Our target is the ribosomal silencing factor RsfS from a Chloroflexota bacterium. The site centres on a loop and the neighbouring strands, where hydrophobic side chains lie among acidic ones.

The target sequence: MSTNSELNNSDLLLNANIDIAHNAVDILADRQVSDIVLLDLTELSAFADYFVIGTVDNIRQARAVIDSIQKNLQINGTRIRPEGDPESGWVLMDTQDGLIIHLFSLDTRYHYDLEGLWSHGKEIVRVQ

We start from this nanobody: QVQLQESGGGLVQAGGSLRLSCAASGTTISNRVMGWYRQAPGKQREWVAGINSYGNTDYADFVKGRFTISRDNAKNTVFLQMNSLKPEDTAVYYCNRQGYGGKGSDGPWGKGTQVTVSS

Predicted structure:
Amino acid sequence: MSTNSELNNSDLLLNANIDIAHNAVDILADRQVSDIVLLDLTELSAFADYFVIGTVDNIRQARAVIDSIQKNLQINGTRIRPEGDPESGWVLMDTQDGLIIHLFSLDTRYHYDLEGLWSHGKEIVRVQ
Amino acid sequence: QVQLQESGGGLVQAGGSLRLSCAASGTTISNRVMGWYRQAPGKQREWVAGINSYGNTDYADFVKGRFTISRDNAKNTVFLQMNSLKPEDTAVYYCNRQGYGGKGSDGPWGKGTQVTVSS
């Protein structure tokens, strides 16, 4: 058994990536985001490891979630830069650590159907 | 301070091969989605290849079958093996963290490494 300083750092960091994804699910759940899905894209996408997808009821909730993610999600020094805006019904938060967080209004979620597009991905978690 | 150091470029004849390296210091890149980009004179920087944290890869159509991206997380390094090089591959090559959809990071970018392919 190797010490942490001598360990295969890639194995430790990959485990941390899934832990970060679970933390994002918890933050969304704490903010009453509905229908939260964690998708495993590690074998499907060169652009992401995981998606976290959730539905927000209104712009105020979306902004509160964005703020909570920016303050409470521990990532390796990377500042999260949201794309889109709550008024459009779709906000994308790229952690640049392999996790992409998608916040949708209900109508926009149904319209774009990212879960269907990535249906070959393994659903790790679903929180209604 | 985060630094990305590209190396391995040079002058090569058409049909030849080069292996580019991207070493990172001041940060660990093993948990990051990484990409290679290139910029020819008078053109915009364009995505070439990407690799997620788990080693899954994708390539721009213009390099498929000729280039291979790989990573060695223990060395904090990403590689681009370039085979069957063509004069149109002439460019400065850069590595960086890769955003969703192949967008480059806001920064920092390295100085890149020049690849020149003669006919």
């Amino acid at each position: 058994m190797s010490t942490n300083s001598e360990l295969n750092n890639s194995d430790l960091l990959l485990n941390a990536n899934i832990d970060i994804a679970h933390n994002a699910v918890d933050i969304l759940a704490d903010r009453q985001v509905s229908d939260i899905v964690l998708l495993d894209l590690t074998e499907l996408s060169a652009f992401a490891d995981y998606f976290v997808i959730g539905t927000v009821d209104n712009i105020r909730q979306a902004r509160a979630v964005i703020d909570s993610i920016q303050k409470n999600l521990q990532i390796n020094g990377t500042r999260i830069r949201p794309e889109g805006d709550p008024e459009s019904g779709w906000v994308l938060m790229d952690t640049q650590d392999g996790l992409i967080i998608h916040l949708f209004s209900l109508d926009t979620r149904y319209h774009y159907d990212l879960e269907g597009l990535w249906s070959h991905g393994k659903e790790i978690v679903r929180v209604q | 301070q985060v630094q990305l150091q590209e190396s391995g470029g040079g002058l090569v004849q058409a049909g030849g091969s080069l292996r580019l390296s991207c070493a990172a210091s001041g940060t660990t890149i093993s948990n990051r989605v990484m990409g290679w980009y290139r910029q020819a004179p008078g053109k915009q920087r364009e995505w070439v290849a990407g690799i997620n944290s788990y080693g899954n890869t994708d390539y721009a159509d213009f390099v498929k079958g000729r280039f291979t991206i790989s990573r060695d997380n223990a060395k904090n390094t990403v590689f681009l093996q370039m085979n069957s090089l063509k004069p149109e591959d002439t460019a400065v090559y850069y590595c960086n963290r890769q955003g969703y959809g192949g967008k480059g990071s806001d920064g920092p970018w390295g100085k890149g490494t020049q690849v020149t392919v003669s006919s």

Numbering runs sequentially along each chain, not by an antibody scheme. Every structure and binding effect here comes from calculation, not experiment. Each mutant is built on the best design so far, the working design. Substituted residues are always the nanobody's, and the partners they touch are the target's.

## Positions 52 and 105

We change asparagine 52 to tyrosine and serine 105 to asparagine. Asn52, in CDR2, hydrogen-bonds to the backbone of Thr42 and Ser45; Ser105, in CDR3, bonds to Gln96. The pair is predicted to impair binding severely, and no reliable pose emerges. A ring may not fit against that loop, though either substitution could be responsible.

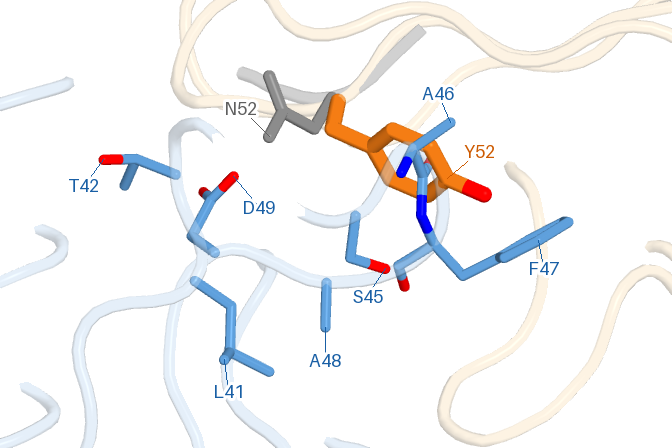
Tyrosine 52 (orange) and the original asparagine (gray) are overlaid on the earlier pose beside target Thr42, Ser45 and Ala46 (blue). Throughout, dashed lines are the polar contacts of just the one model drawn; the discussion ignores those that don't recur across predictions.

## Position 100

Next comes tyrosine 100 to phenylalanine. This CDR3 tyrosine lies against Phe47, Phe51, Leu92 and Ile100, and its backbone bonds to Asp94. The modelled interaction gets stronger, and this becomes the working design. The ring gains Ala48, loses Leu92 and keeps the rest. Probably this hydrophobic patch is a poor home for a hydroxyl.

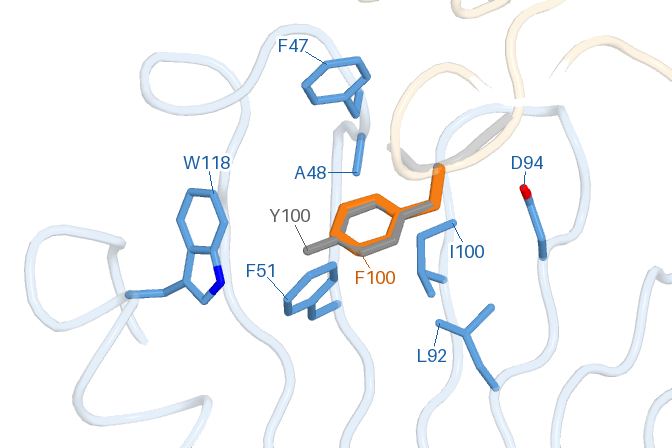
Tyrosine 100 to phenylalanine is shown among target Phe47, Ala48, Phe51 and Ile100.

## Position 100 again

What about phenylalanine 100 to glycine, removing the ring that touches that patch? The score is essentially unchanged, and we keep phenylalanine. Only the backbone bond to Asp94 survives here, but the nanobody's Arg97 gains a salt bridge to Asp94 and contacts with Gln96, which may compensate.

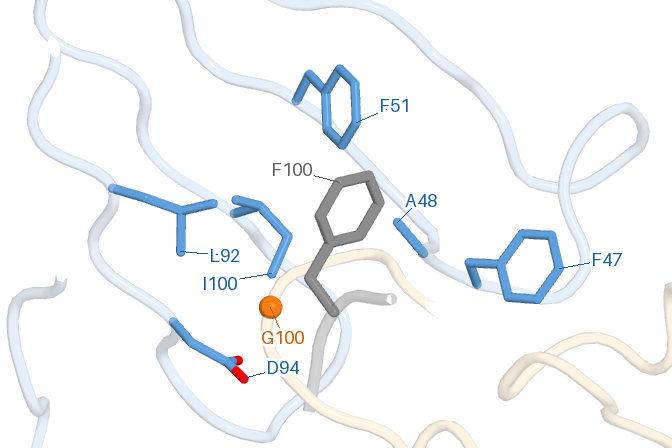
Phenylalanine 100 to glycine is shown near target Phe47, Phe51 and Asp94.

## Positions 54 and 56

In CDR2, we change tyrosine 54 to valine and asparagine 56 to phenylalanine. Tyr54 contacts Leu14, Thr42, Asp49 and Tyr50; Asn56 touches Glu43 and Ser45. This mutant is expected to enhance affinity, so we carry both forward. Val54 reaches only Thr42, while Phe56 spreads across Glu43, Leu44, Ser45 and Ala46. That broader cover plausibly explains the gain, although neither substitution is tested alone.

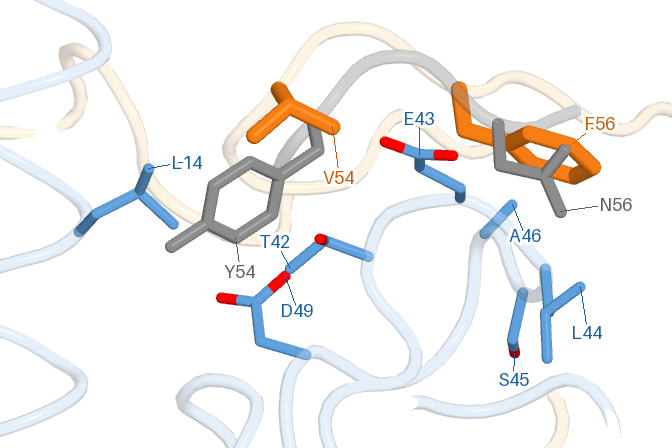
Tyrosine 54 to valine and asparagine 56 to phenylalanine appear along target Thr42 to Ala46.

## Positions 32, 54 and 99

Now we take arginine 32 to lysine, valine 54 to tyrosine and glycine 99 to arginine. Arg32, in CDR1, touches Asn17 and Asn76 and forms a salt bridge with Asp97. Val54 rests on Thr42, and Gly99, in CDR3, only grazes the target.

The mutant is superior by the score and becomes the working design. In a shifted pose, Lys32 keeps the salt bridge and bonds to the Gln96 backbone, Tyr54 regains Asp49 and Tyr50, and Arg99 pairs with Glu83. Positive charge likely suits these acidic partners, but the three substitutions share the credit.

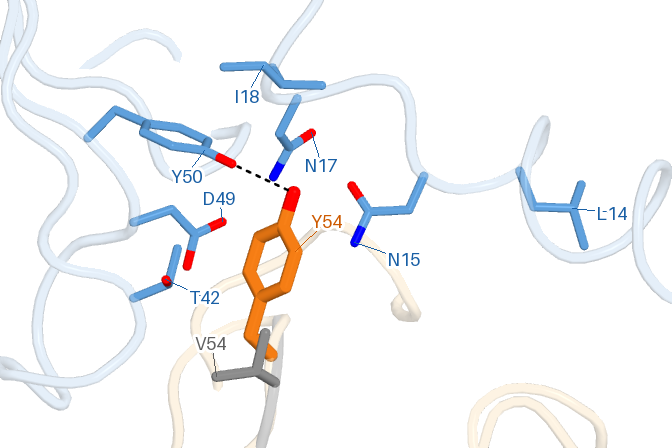
Valine 54 to tyrosine is shown beside target Asn15, Thr42, Asp49 and Tyr50.

## Positions 56 and 97

Consider phenylalanine 56 to isoleucine with arginine 97 to threonine. Phe56 covers Glu43 through Ala46, and Arg97 leans on Gln96. The modelled interaction gets much weaker. Thr97 hydrogen-bonds to Gln96, but Ile56 misses Leu44 and Ala46. Reduced cover, the lost charge or both may be the cause.

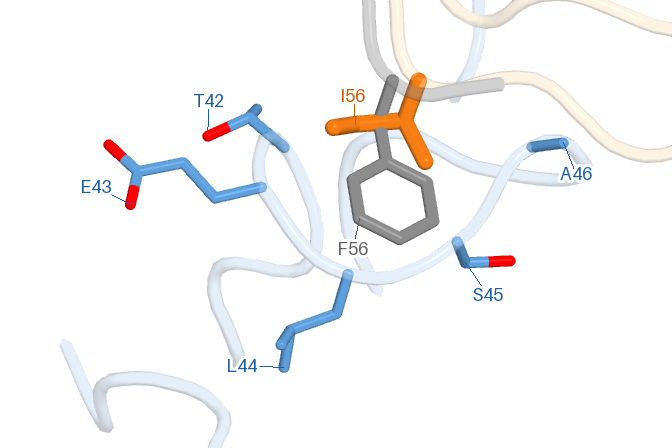
Phenylalanine 56 to isoleucine is shown against target Glu43 to Ala46.

## Positions 50, 54 and 97

Here we change glycine 50 to lysine, tyrosine 54 to arginine and arginine 97 to tyrosine. Gly50 brushes Ala46, Tyr54 bonds to Tyr50, and Arg97 touches Gln96. We expect sharply reduced affinity, and the pose is uncertain. Lysine may lack room where glycine sat, but we cannot separate the three effects.

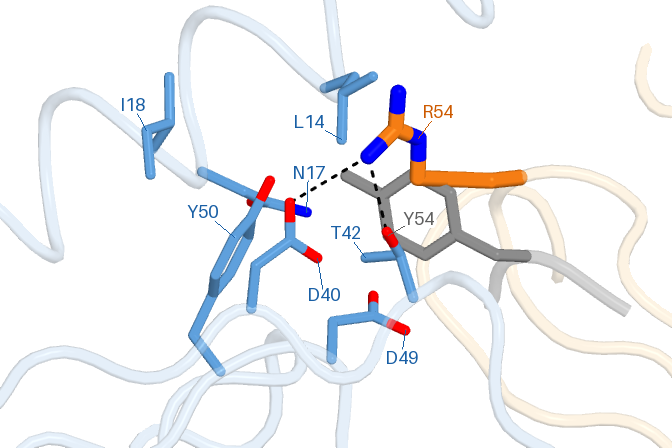
Tyrosine 54 to arginine is shown near target Thr42, Asp49 and Tyr50.

## Positions 56 and 58

The next mutant combines phenylalanine 56 to arginine with aspartate 58 to tyrosine. Phe56 lies along the target loop, while Asp58 hardly reaches Ala46 and Phe47. It is far inferior by the score, with no dependable pose. Arginine may be a poor stand-in for the ring despite nearby Glu43, or Tyr58 may crowd the interface.

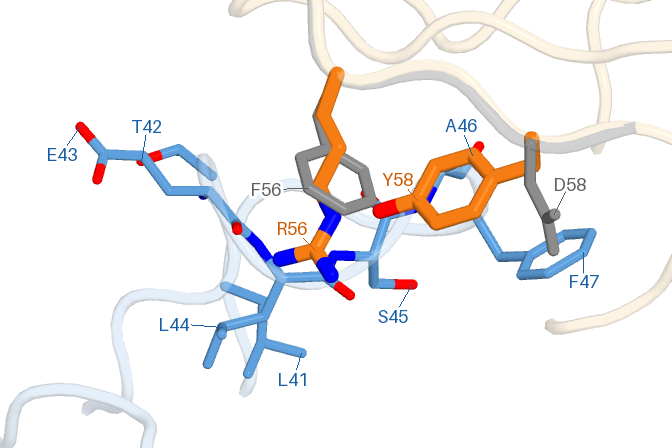
Phenylalanine 56 to arginine and aspartate 58 to tyrosine are overlaid on the earlier pose near target Glu43 to Phe47.

## Positions 54, 56 and 97

We try tyrosine 54 to asparagine, phenylalanine 56 to methionine and arginine 97 to tyrosine. The originals contact, respectively, the Tyr50 region, the Glu43 loop and Gln96. Together these are predicted to impair binding greatly. Asn54 holds only Thr42, Met56 loses Ala46, and Tyr97 scarcely meets Gln96. Thinner packing at all three is a likely explanation.

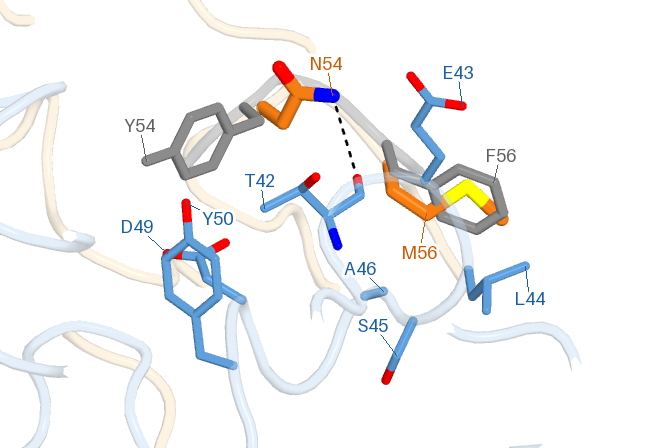
Tyrosine 54 to asparagine and phenylalanine 56 to methionine appear with target Thr42 to Ala46, Asp49 and Tyr50.

## Positions 56, 57 and 99

Take phenylalanine 56 to methionine, threonine 57 to phenylalanine and arginine 99 to lysine. Phe56 covers the loop, Thr57 skims Ala46, and Arg99 pairs with Glu83. The modelled interaction weakens greatly, and the nanobody finds no convincing placement. Lysine preserves the charge, so I suspect the CDR2 changes, without proof.

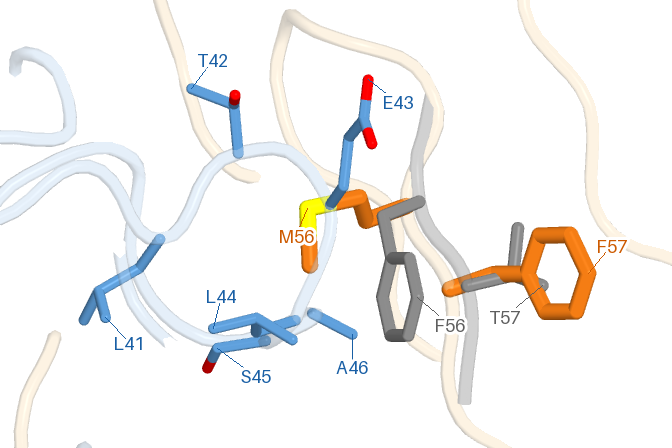
Phenylalanine 56 to methionine and threonine 57 to phenylalanine are overlaid on the earlier pose near target Glu43 to Ala46.

## Positions 31, 53 and 100

Now we change asparagine 31 to aspartate, serine 53 to glutamate and phenylalanine 100 to tyrosine. Asn31 bonds to Asn17 and Asp97, Ser53 bonds to Asn15, Asn17 and Asp49, and Phe100 occupies the hydrophobic patch. Expected affinity falls steeply, with no trustworthy pose. The new carboxylates probably repel the target's aspartates, and the restored hydroxyl may add to the cost.

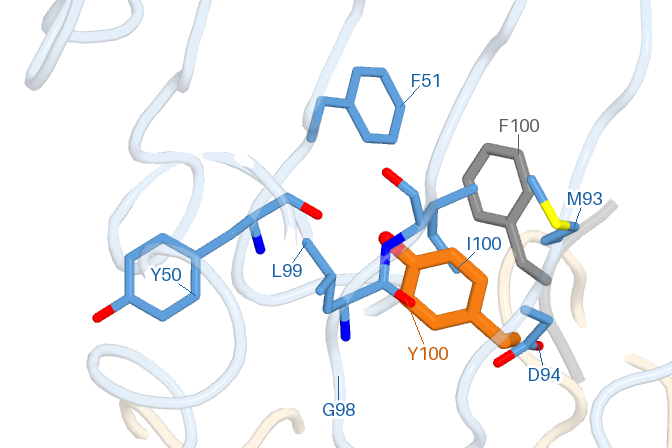
Phenylalanine 100 to tyrosine is overlaid on the earlier pose near target Phe51, Asp94 and Ile100.

## Position 98

Glutamine 98 to glycine removes a CDR3 side chain that bonds to the Ala46 backbone and rests on Phe47. This mutant is inferior by the score. Gly98 makes no lasting contact, and the nanobody's Phe100 loses Phe47 and Ala48. Glutamine therefore seems both to grip the target and to help position the nearby ring.

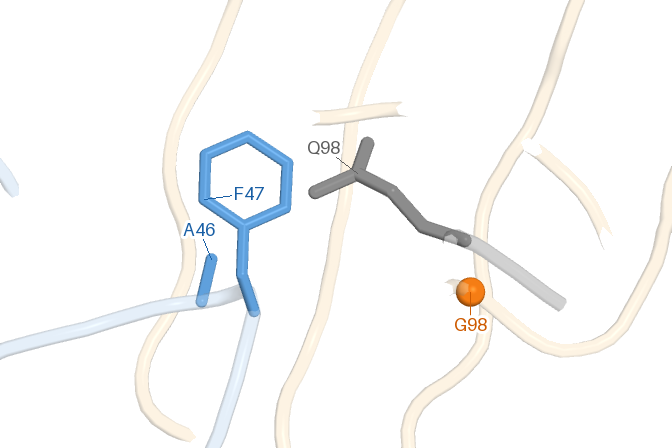
Glutamine 98 to glycine is shown beside target Ala46 and Phe47.

## Positions 30 and 32

In CDR1, we change serine 30 to phenylalanine and lysine 32 to glutamine. Ser30 grazes Leu14, while Lys32 engages Gln96 and Asp97. The pair is predicted to impair binding. Phe30 finds Leu13, but neutral Gln32 makes only glancing contacts. The lost salt bridge may matter, even though the nanobody's Arg97 now pairs with target Asp97.

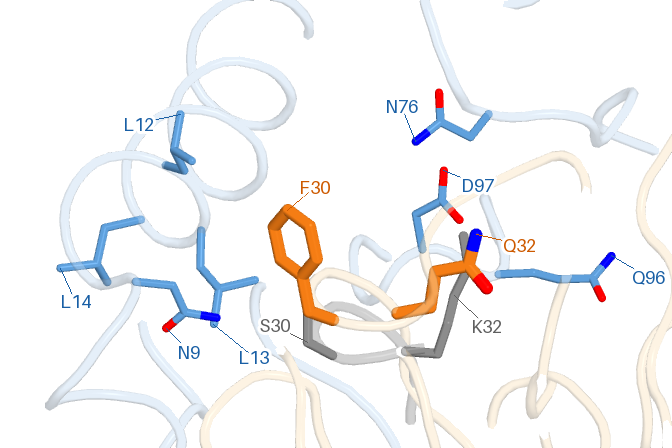
Serine 30 to phenylalanine and lysine 32 to glutamine appear with target Leu13, Leu14, Gln96 and Asp97.

## Positions 51 and 53

Next are isoleucine 51 to leucine and serine 53 to aspartate. Ile51 is in slight contact with Ala46; Ser53 bonds to Asn15, Asn17 and Asp49. The modelled interaction becomes far weaker, and the pose is unresolved. Again an acid at 53 would face Asp49, which suggests repulsion, though leucine may contribute.

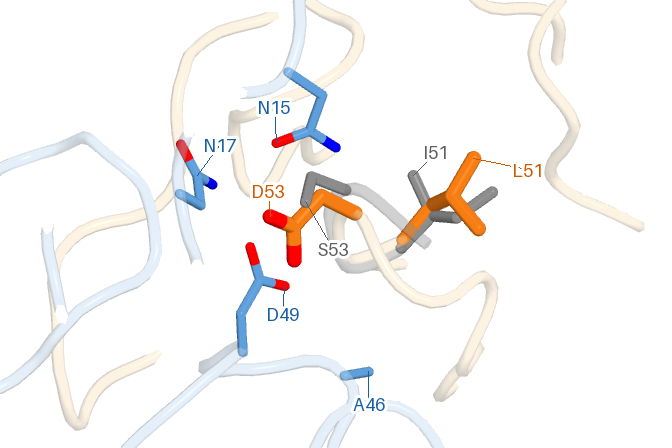
Isoleucine 51 to leucine and serine 53 to aspartate are overlaid on the earlier pose near target Asn15, Asn17, Ala46 and Asp49.

## Positions 30 and 100

We combine serine 30 to glutamate with phenylalanine 100 to leucine. Ser30 sits at the rim near Leu14, and Phe100 lies in the hydrophobic patch. The mutant is far inferior by the score and has no credible pose. Glycine was tolerated at 100 in an earlier design, so losing the ring need not be the cause; the added acid is also suspect.

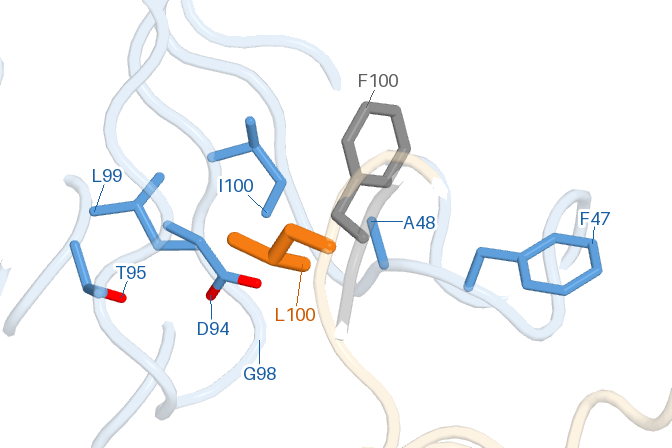
Phenylalanine 100 to leucine is overlaid on the earlier pose near target Phe47, Ala48 and Ile100.

## The design and its target

The best design differs from the start by Lys32, Phe56, Arg99 and Phe100. It is predicted to bind far more strongly, with a confidently modelled interface.

Its sequence: QVQLQESGGGLVQAGGSLRLSCAASGTTISNKVMGWYRQAPGKQREWVAGINSYGFTDYADFVKGRFTISRDNAKNTVFLQMNSLKPEDTAVYYCNRQRFGGKGSDGPWGKGTQVTVSS

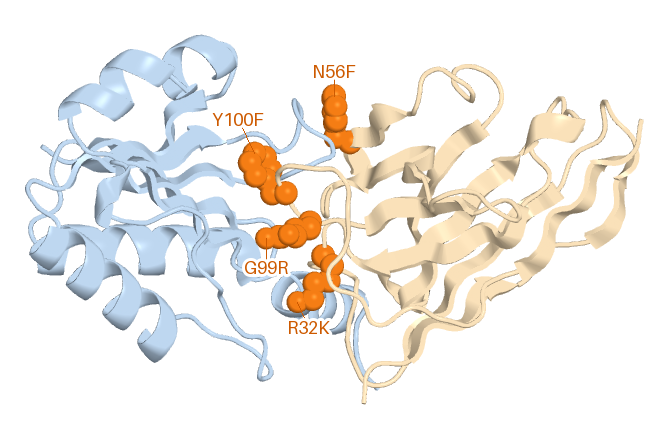
The final complex shows the target in pale blue, the nanobody in pale orange and the changed side chains as orange spheres.

So what does RsfS want from a binder? In CDR2, the predictions favor aromatic rings at 54 and 56, against the target's Tyr50 and its loop from Glu43 to Ala46, with small, neutral hydrogen-bonding residues at 52 and 53. They favor positive charges at 32 and 99, facing target Asp97 and Glu83, and glutamine at 98 beside target Ala46 and Phe47. At 100, phenylalanine is preferred to tyrosine, although glycine did about as well when tested.

The predictions argue against acids at 53, giving up the ring at 56, and trimming 98 to glycine. Only the last of these was tested alone, so the others remain inferences from combined substitutions.